# Nanobody design against a Fulvivirgaceae MarR-family regulator

A helical arginine, met by all three of the starting nanobody's CDR loops and its framework, marked the site on this target, a MarR-family transcriptional regulator from Fulvivirgaceae. Nothing was tested at the bench, and all structures and binding effects were computed.

Target sequence: MLYSIRDVYRIKNIDIEPNWHFVFLILKDHKTRTMSEMAEAFQLSQPAVVKIINKMKKRGYIDIVQDGHDNRKRQLRLSKKAVDLLPMFETIWSAGQLSIRQMLQDNEQFLAELESLEQQLQHKSFNERILTNLKCQEK

Starting nanobody: QVQLQESGGGLVQAGGSLRLSCAASGSLLEIYDVGWYRQAPGKQRELVAVIAIVMTSYADSVKGRFTISRDNAKNTVYLQMDSLRPEDTAVYYCNALRLGLLVRYYWGQGTQVTVSS

Backbone model:
Amino acid sequence: MLYSIRDVYRIKNIDIEPNWHFVFLILKDHKTRTMSEMAEAFQLSQPAVVKIINKMKKRGYIDIVQDGHDNRKRQLRLSKKAVDLLPMFETIWSAGQLSIRQMLQDNEQFLAELESLEQQLQHKSFNERILTNLKCQEK
Amino acid sequence: QVQLQESGGGLVQAGGSLRLSCAASGSLLEIYDVGWYRQAPGKQRELVAVIAIVMTSYADSVKGRFTISRDNAKNTVYLQMDSLRPEDTAVYYCNALRLGLLVRYYWGQGTQVTVSS
């Protein structure tokens, strides 16, 4: 069974989710970004980014910098809590990245299949696929 | 969507140095784990060096001679190769791997390094 980064977070009593590290890395060094800039950088839809940012804000990792009248142009930055914890998070993320590369061992066929599966999930989520199949069974 | 371009390969005498570059377009390389691999004729591709966010790792055969580094302003990762030996002769490839929401995995096209006796 592969270890998950979520189990590492639980063991170290860390309250971040595995998919948040991109946000920390892009906003470090006191940079600010808009929701649109975040979505472009991650190659994700704006609704997906908004969900991540809202959870991170609720847990105290993101500040919103009021920089005008238009809420859609609001700037996002790391909070003091996030900046203080970042060195510990970066160490864990680096170890995770190295560990995954070690486990993959240059298996190009497996990585190509994994990329294909991820593209399928980006096209239609697993939840949407389940709901579609349930409708077909109601025939 | 990430395109990787290696450069800096060539012919060099044993004991010499080369610096390879892996420049990225289409995404920010700073959120990727970047590895350098090499493949000598008749051999399997092997991992040479990795740069993660704050950690590096090297194959034993190159430790102390090769240094991997990152310049985020130029969106580029480097492999400084010092004290080159004929057995370092290979095609060198960079590879970018991103974990998280989606796993992203991209290869460059490779650059030839030839070390003469």

Numbering runs sequentially along each chain, without an antibody scheme, and every edit was to the binder. The arginine was target Arg101. Binder CDR2 lay along its helix, at target Ser94, Gln97 and Leu98, while CDR1 and CDR3 reached a hydrophobic patch around target Phe22 and Leu25. The starting nanobody served as the first lead.

Candidate 1. With p.Leu97Glu installed in CDR3, the nanobody was predicted to be a far inferior binder, and the edit was dropped. Leu97 had packed against target Arg101, whereas the variant had no reliable pose. Although glutamate can pair with arginine, this position probably needed nonpolar contact with the arginine's hydrocarbon stem.

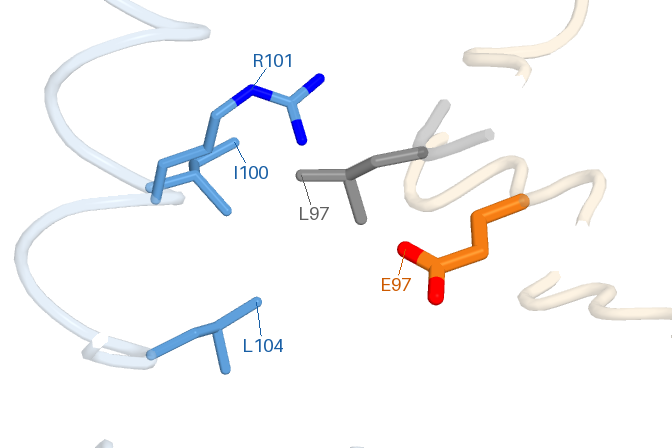
Edit p.Leu97Glu beside target Ile100, Arg101 and Leu104, with the old side chain gray, the new one orange and target residues blue. The close-ups each come from a single predicted structure, whose polar contacts are dashed; the text goes by what most predictions agree on, which may be fewer bonds.

Candidate 2. The modelled grip of the p.Asp33Ala, p.Met55Ser variant loosened sharply, and the starting design remained the current lead. Asp33 in CDR1 had formed a salt bridge with target Arg101, and Met55 in CDR2 had covered target Thr91, Ser94, Ala95 and Leu98. No dependable complex emerged, and the cost of losing the charge could not be separated from that of losing the packing.

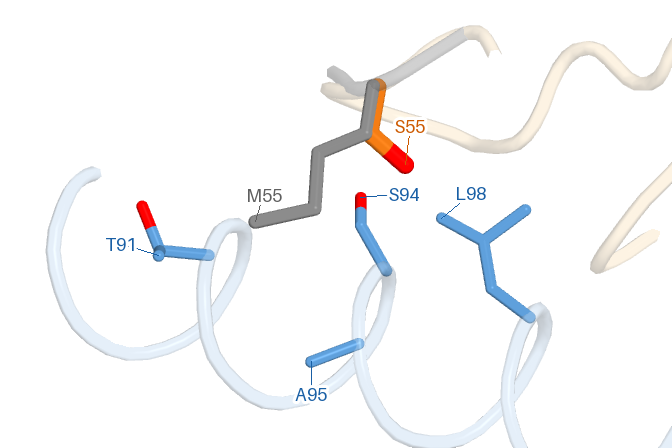
Edit p.Met55Ser, overlaid on the earlier pose, with target Thr91, Ser94, Ala95 and Leu98.

Candidate 3. The predicted consequence of p.Asn95Arg was greatly weakened binding, so it was set aside. Asn95, at the base of CDR3, had hydrogen-bonded to target Arg101. The variant could not be placed with confidence, plausibly because a long, positive side chain crowded and repelled that arginine.

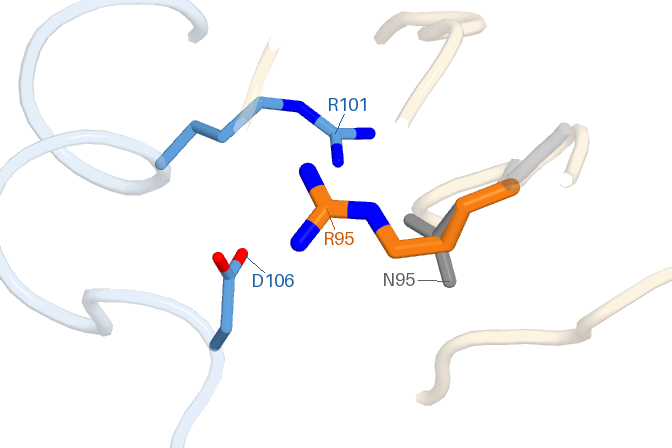
Edit p.Asn95Arg, overlaid on the earlier pose, with target Arg101 and Asp106.

Candidate 4. With p.Asp33Ser and p.Leu101Trp, the nanobody was predicted to be a superior binder and became the current lead. Ser33 replaced the salt bridge to target Arg101 with a hydrogen bond and kept the backbone bond. In CDR3, Trp101 retained leucine's contacts with target Asn19, Phe22 and Leu44 and also reached Phe42 and Ile52. The larger ring probably filled this hydrophobic pocket better, though neither edit was tried alone.

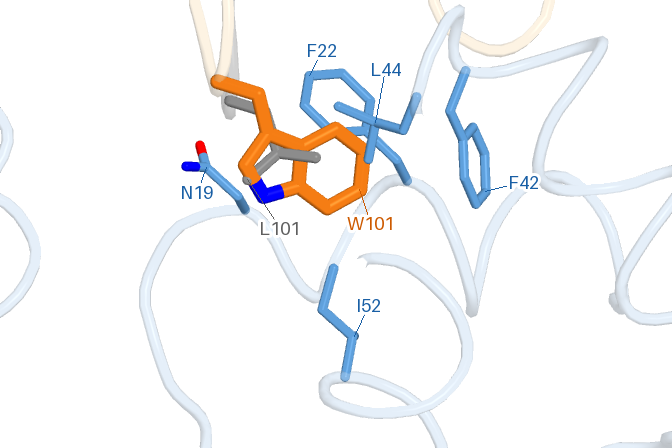
Edit p.Leu101Trp among target Asn19, Phe22, Phe42, Leu44 and Ile52.

Candidate 5. The computed grip of the p.Gly35Asp, p.Thr56Pro, p.Tyr106Asp variant loosened greatly, and it was discarded. The original residues had only grazed target Arg101, Leu98 and Gln43, respectively, so lost contacts hardly explained the lack of a credible pose. A buried charge or a proline may have disturbed the nanobody's own fold.

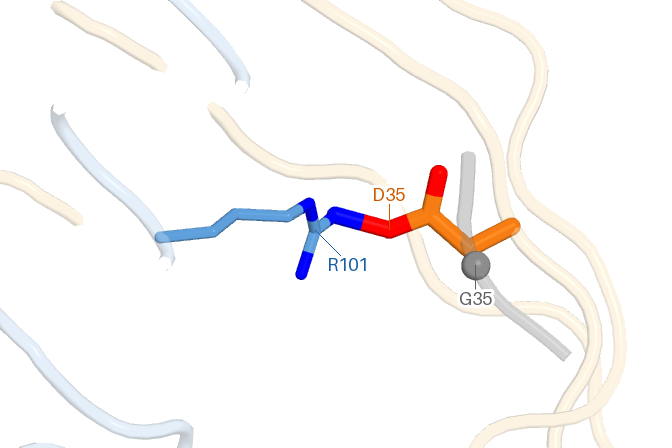
Edit p.Gly35Asp near target Arg101.

Candidate 6. The expected consequence of p.Ser27Phe with p.Ile53Arg was much weaker binding, and neither was kept. Ile53 in CDR2 had packed against target Leu25, Glu90, Trp93 and Gln97 while its backbone bonded to Ser94 and Gln97. Arg53 retained only the Leu25 contact, suggesting a poor fit for a long, charged group. In CDR1, Phe27 gave up serine's hydrogen bond to the backbone of target Ala41.

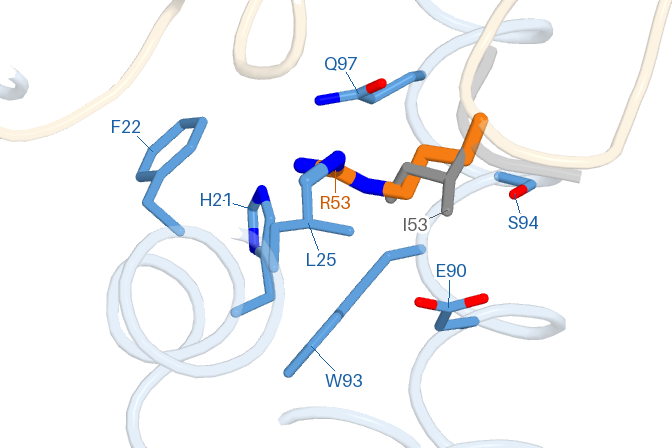
Edit p.Ile53Arg with target Leu25, Glu90, Trp93, Ser94 and Gln97.

Candidate 7. With p.Val50Met, p.Ile53Asn and p.Val103Thr, the model gave a far inferior binder, leaving the current lead in place. Asn53 hydrogen-bonded to target Lys28 and Glu90 but lost the Trp93 and Gln97 packing and the backbone bonds to the helix. Met50 in CDR2 additionally reached target Gln102, and Thr103 in CDR3 traded packing on target Glu118 for hydrogen bonds. The new polar contacts apparently could not replace the close nonpolar fit.

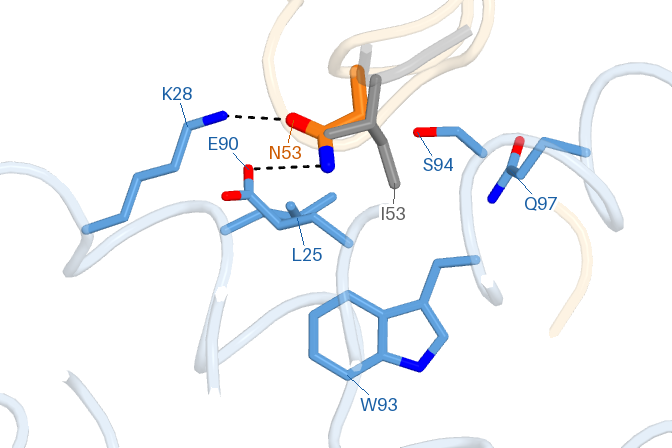
Edit p.Ile53Asn with target Leu25, Lys28, Glu90, Trp93, Ser94 and Gln97.

Candidate 8. The predicted grip of the p.Ile31Leu variant tightened, making it the current lead. In the previous lead, this CDR1 residue had packed only on target Phe22, whereas leucine also met Leu25, Ile26 and Phe42. Binder Arg98 gained a hydrogen bond to the backbone of target Ala41. Since the isomers are equal in size, branching farther from the backbone probably suited the patch better.

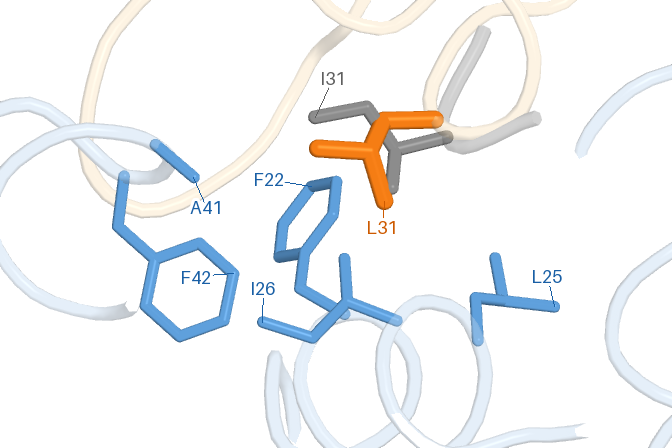
Edit p.Ile31Leu against target Phe22, Leu25, Ile26, Ala41 and Phe42.

Candidate 9. The modelled consequence of p.Leu31Ile with p.Ser33Leu was severely weakened binding, and both were rejected. Ile31 fell back to touching target Phe22 alone, undoing the previous gain. Leu33 packed against target Arg101 without serine's hydrogen bonds, and binder Asn95 and Leu97 also lost contacts with that arginine. Both the hydrophobic patch and the polar network thus appeared to suffer.

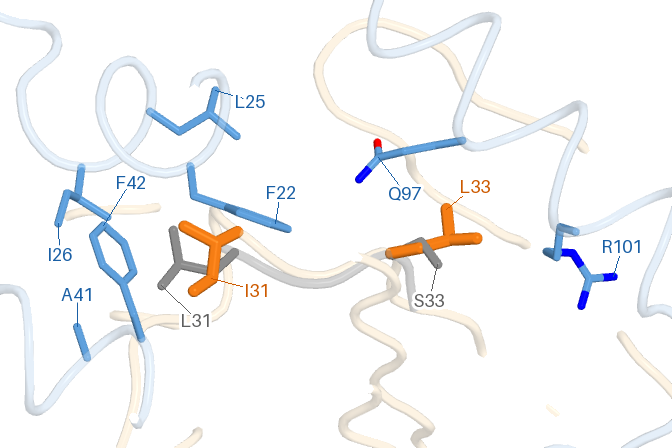
Edits p.Leu31Ile and p.Ser33Leu with target Phe22, Leu25, Ile26, Phe42, Gln97 and Arg101.

Candidate 10. With p.Glu30Ile in CDR1, the nanobody was predicted to be a roughly equivalent binder, and the current lead stood. A salt bridge to target Lys31 gave way to packing on target Leu25 and Lys28, while binder Leu31 lost its own contact with Leu25. The gains and losses seemed to cancel.

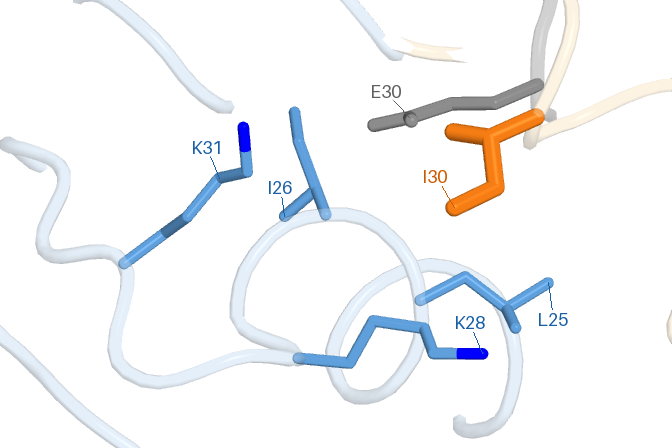
Edit p.Glu30Ile near target Leu25, Ile26, Lys28 and Lys31.

Candidate 11. The computed grip of the p.Asn95Asp variant neither tightened nor loosened appreciably, so asparagine stayed. Its hydrogen bonds to target Arg101 were exchanged for a salt bridge. Taken with candidate 3, this suggested that a short hydrogen-bond acceptor suited the position, with no clear reward for negative charge.

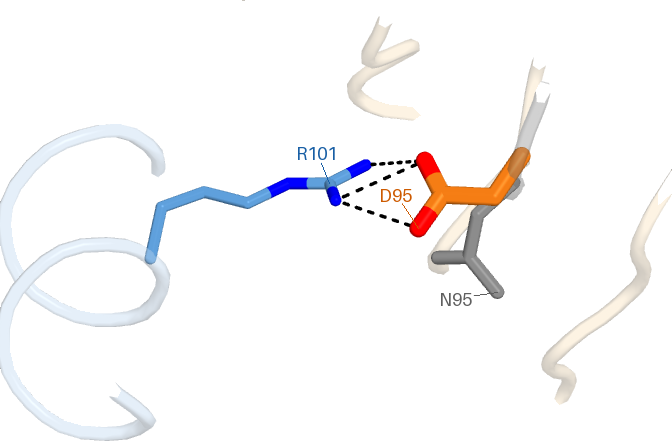
Edit p.Asn95Asp facing target Arg101.

Candidate 12. The predicted consequence of p.Val34Gln, p.Ile53Thr and p.Val103Lys was far weaker binding, and none was retained. Thr53 preserved the backbone bonds to the helix but lost its packing on target Leu25, Trp93 and Gln97. Lys103 gave up valine's packing on target Leu114 and Glu118, while position 34 stayed marginal to the interface. Binder Leu31 also slipped off target Phe22 and Phe42, so lost hydrophobic contact was a likely cause.

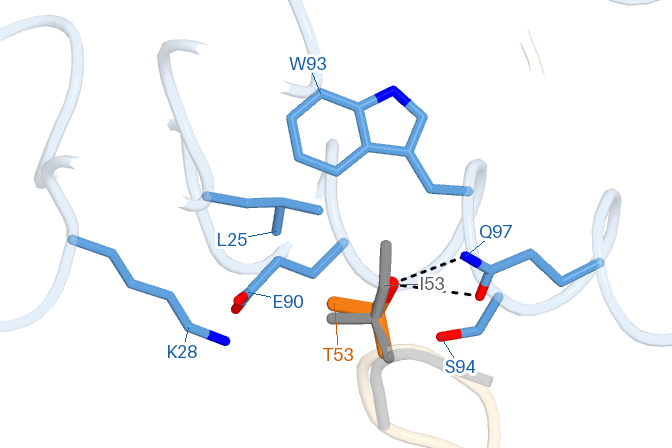
Edit p.Ile53Thr with target Leu25, Glu90, Trp93, Ser94 and Gln97.

Candidate 13. With p.Ser33Trp, p.Arg98Lys and p.Leu102Phe, a far inferior binder was expected, and the set was dropped. Ser33 had bonded to target Arg101, while in CDR3 Arg98 had engaged target Phe22 and Ala41, and Leu102 had rested on target Gln43. No trustworthy pose remained. Crowding by tryptophan beside the arginine was plausible but was not isolated.

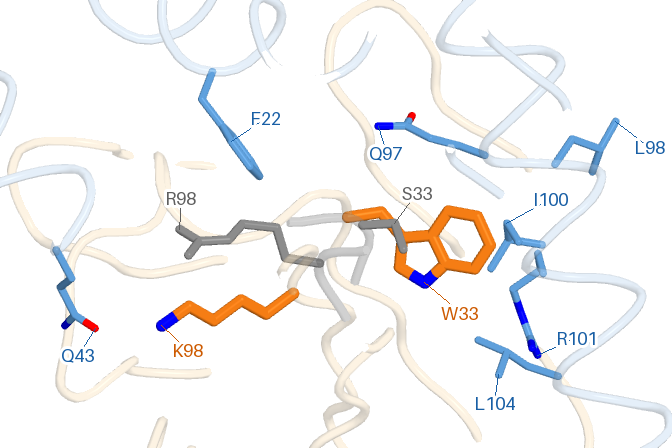
Edits p.Ser33Trp and p.Arg98Lys with target Phe22, Gln43, Gln97 and Arg101.

Candidate 14. The modelled grip of the p.Met55Gln, p.Leu97Tyr, p.Tyr105Trp variant loosened markedly, and the current lead was unchanged. Gln55 lost target Thr91 but bonded to the backbone of Ala95. In CDR3, Tyr97 added packing on target Ile100, and Trp105 added a hydrogen bond to target Glu115. Binder Leu31 and Val103 each shed some packing, but the contacts did not explain so large a drop.

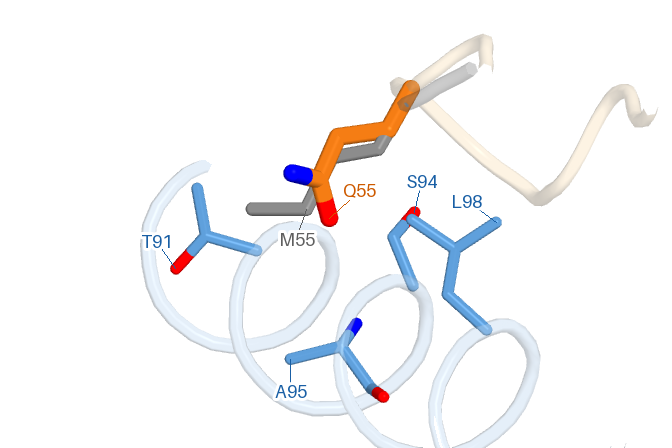
Edit p.Met55Gln along target Thr91, Ser94, Ala95 and Leu98.

Candidate 15. The computed consequence of p.Glu30Ile, p.Met55Ala and p.Leu102Gly was strengthened binding, and this became the current lead. Ile30 exchanged the salt bridge to target Lys31 for packing on target Leu25. Ala55 only brushed target Ser94 and Leu98, and Gly102 lost the contact with target Gln43. Because p.Glu30Ile alone had been neutral, the smaller side chains probably contributed, perhaps by easing strain, although the contacts offered no clear reason.

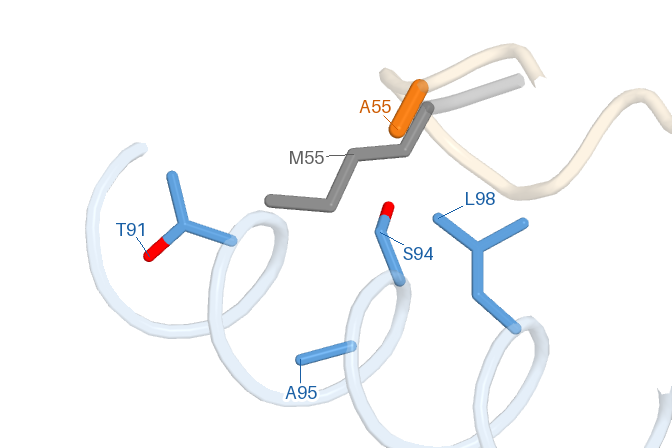
Edit p.Met55Ala beside target Thr91, Ser94, Ala95 and Leu98.

Candidate 16. With p.Leu31Trp, p.Tyr32Thr and p.Ser33Gln in CDR1, the prediction was a far inferior binder, and the edits were discarded. Trp31 still met target Phe22 and Phe42, and position 32 remained peripheral. Gln33 bonded to target Gln97 and Arg101, but the backbone bonds from binder positions 33 and 95 to that arginine disappeared. The bulkier residues may have displaced the loops.

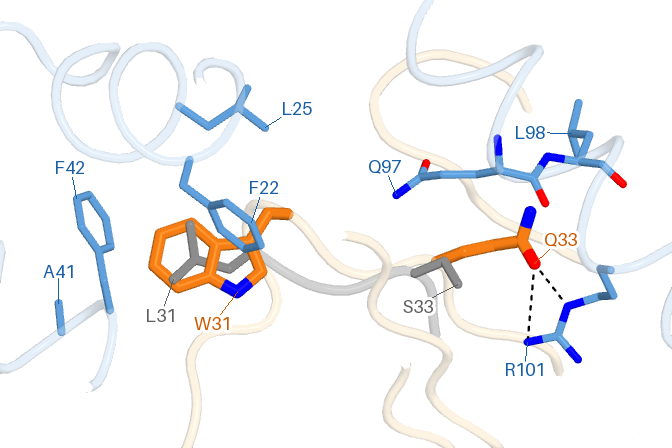
Edits p.Leu31Trp and p.Ser33Gln with target Phe22, Phe42, Gln97 and Arg101.

Candidate 17. The predicted grip of the p.Ile30Arg, p.Ser33Val variant loosened greatly, so it was not adopted. Arg30 traded packing on target Leu25 for bonds to the target backbone and a salt bridge with target Asp29, but sat close to the like-charged target Arg33. Val33 kept the backbone bond to target Arg101 and lost the side-chain bond. Repulsion, the missing hydroxyl or both could have been responsible.

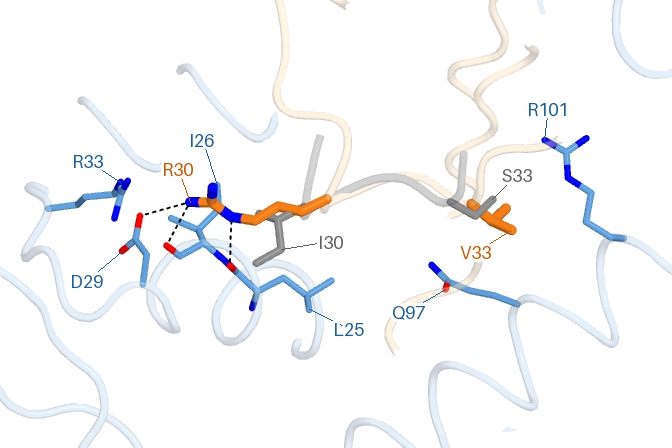
Edits p.Ile30Arg and p.Ser33Val with target Leu25, Ile26, Asp29, Arg33, Gln97 and Arg101.

The best design overall was candidate 15, which carried p.Glu30Ile, p.Ile31Leu, p.Asp33Ser, p.Met55Ala, p.Leu101Trp and p.Leu102Gly. It had a confidently modelled interface and was predicted to bind far better than the starting nanobody.

Final nanobody: QVQLQESGGGLVQAGGSLRLSCAASGSLLILYSVGWYRQAPGKQRELVAVIAIVATSYADSVKGRFTISRDNAKNTVYLQMDSLRPEDTAVYYCNALRLGWGVRYYWGQGTQVTVSS

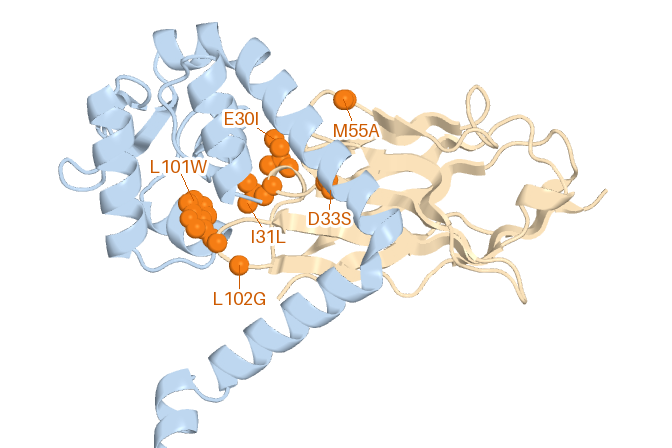
The final complex, with the target pale blue, the binder pale orange and side chains that differ from the start as orange spheres.

Around target Arg101, the predictions favored short polar partners, namely serine at binder position 33 and asparagine or aspartate at 95, with Leu97 packed alongside. A salt bridge was not required. On the hydrophobic patch around target Phe22 and Phe42, they favored leucine over isoleucine at binder position 31 and, as part of a paired edit, tryptophan at 101. Binder Ile53 against the helix and Val103 against target Leu114 and Glu118 appeared best left nonpolar, while positions 55 and 102 could be small.

The clearest things to avoid were arginine at binder position 95 and glutamate at 97. Bulky or nonpolar residues at 33, polar or charged ones at 53 and 103, and arginine at 30 were also disfavored, though only in combined edits. Extra hydrogen bonds did not rescue designs that lost their packing or their backbone bonds to the target helix.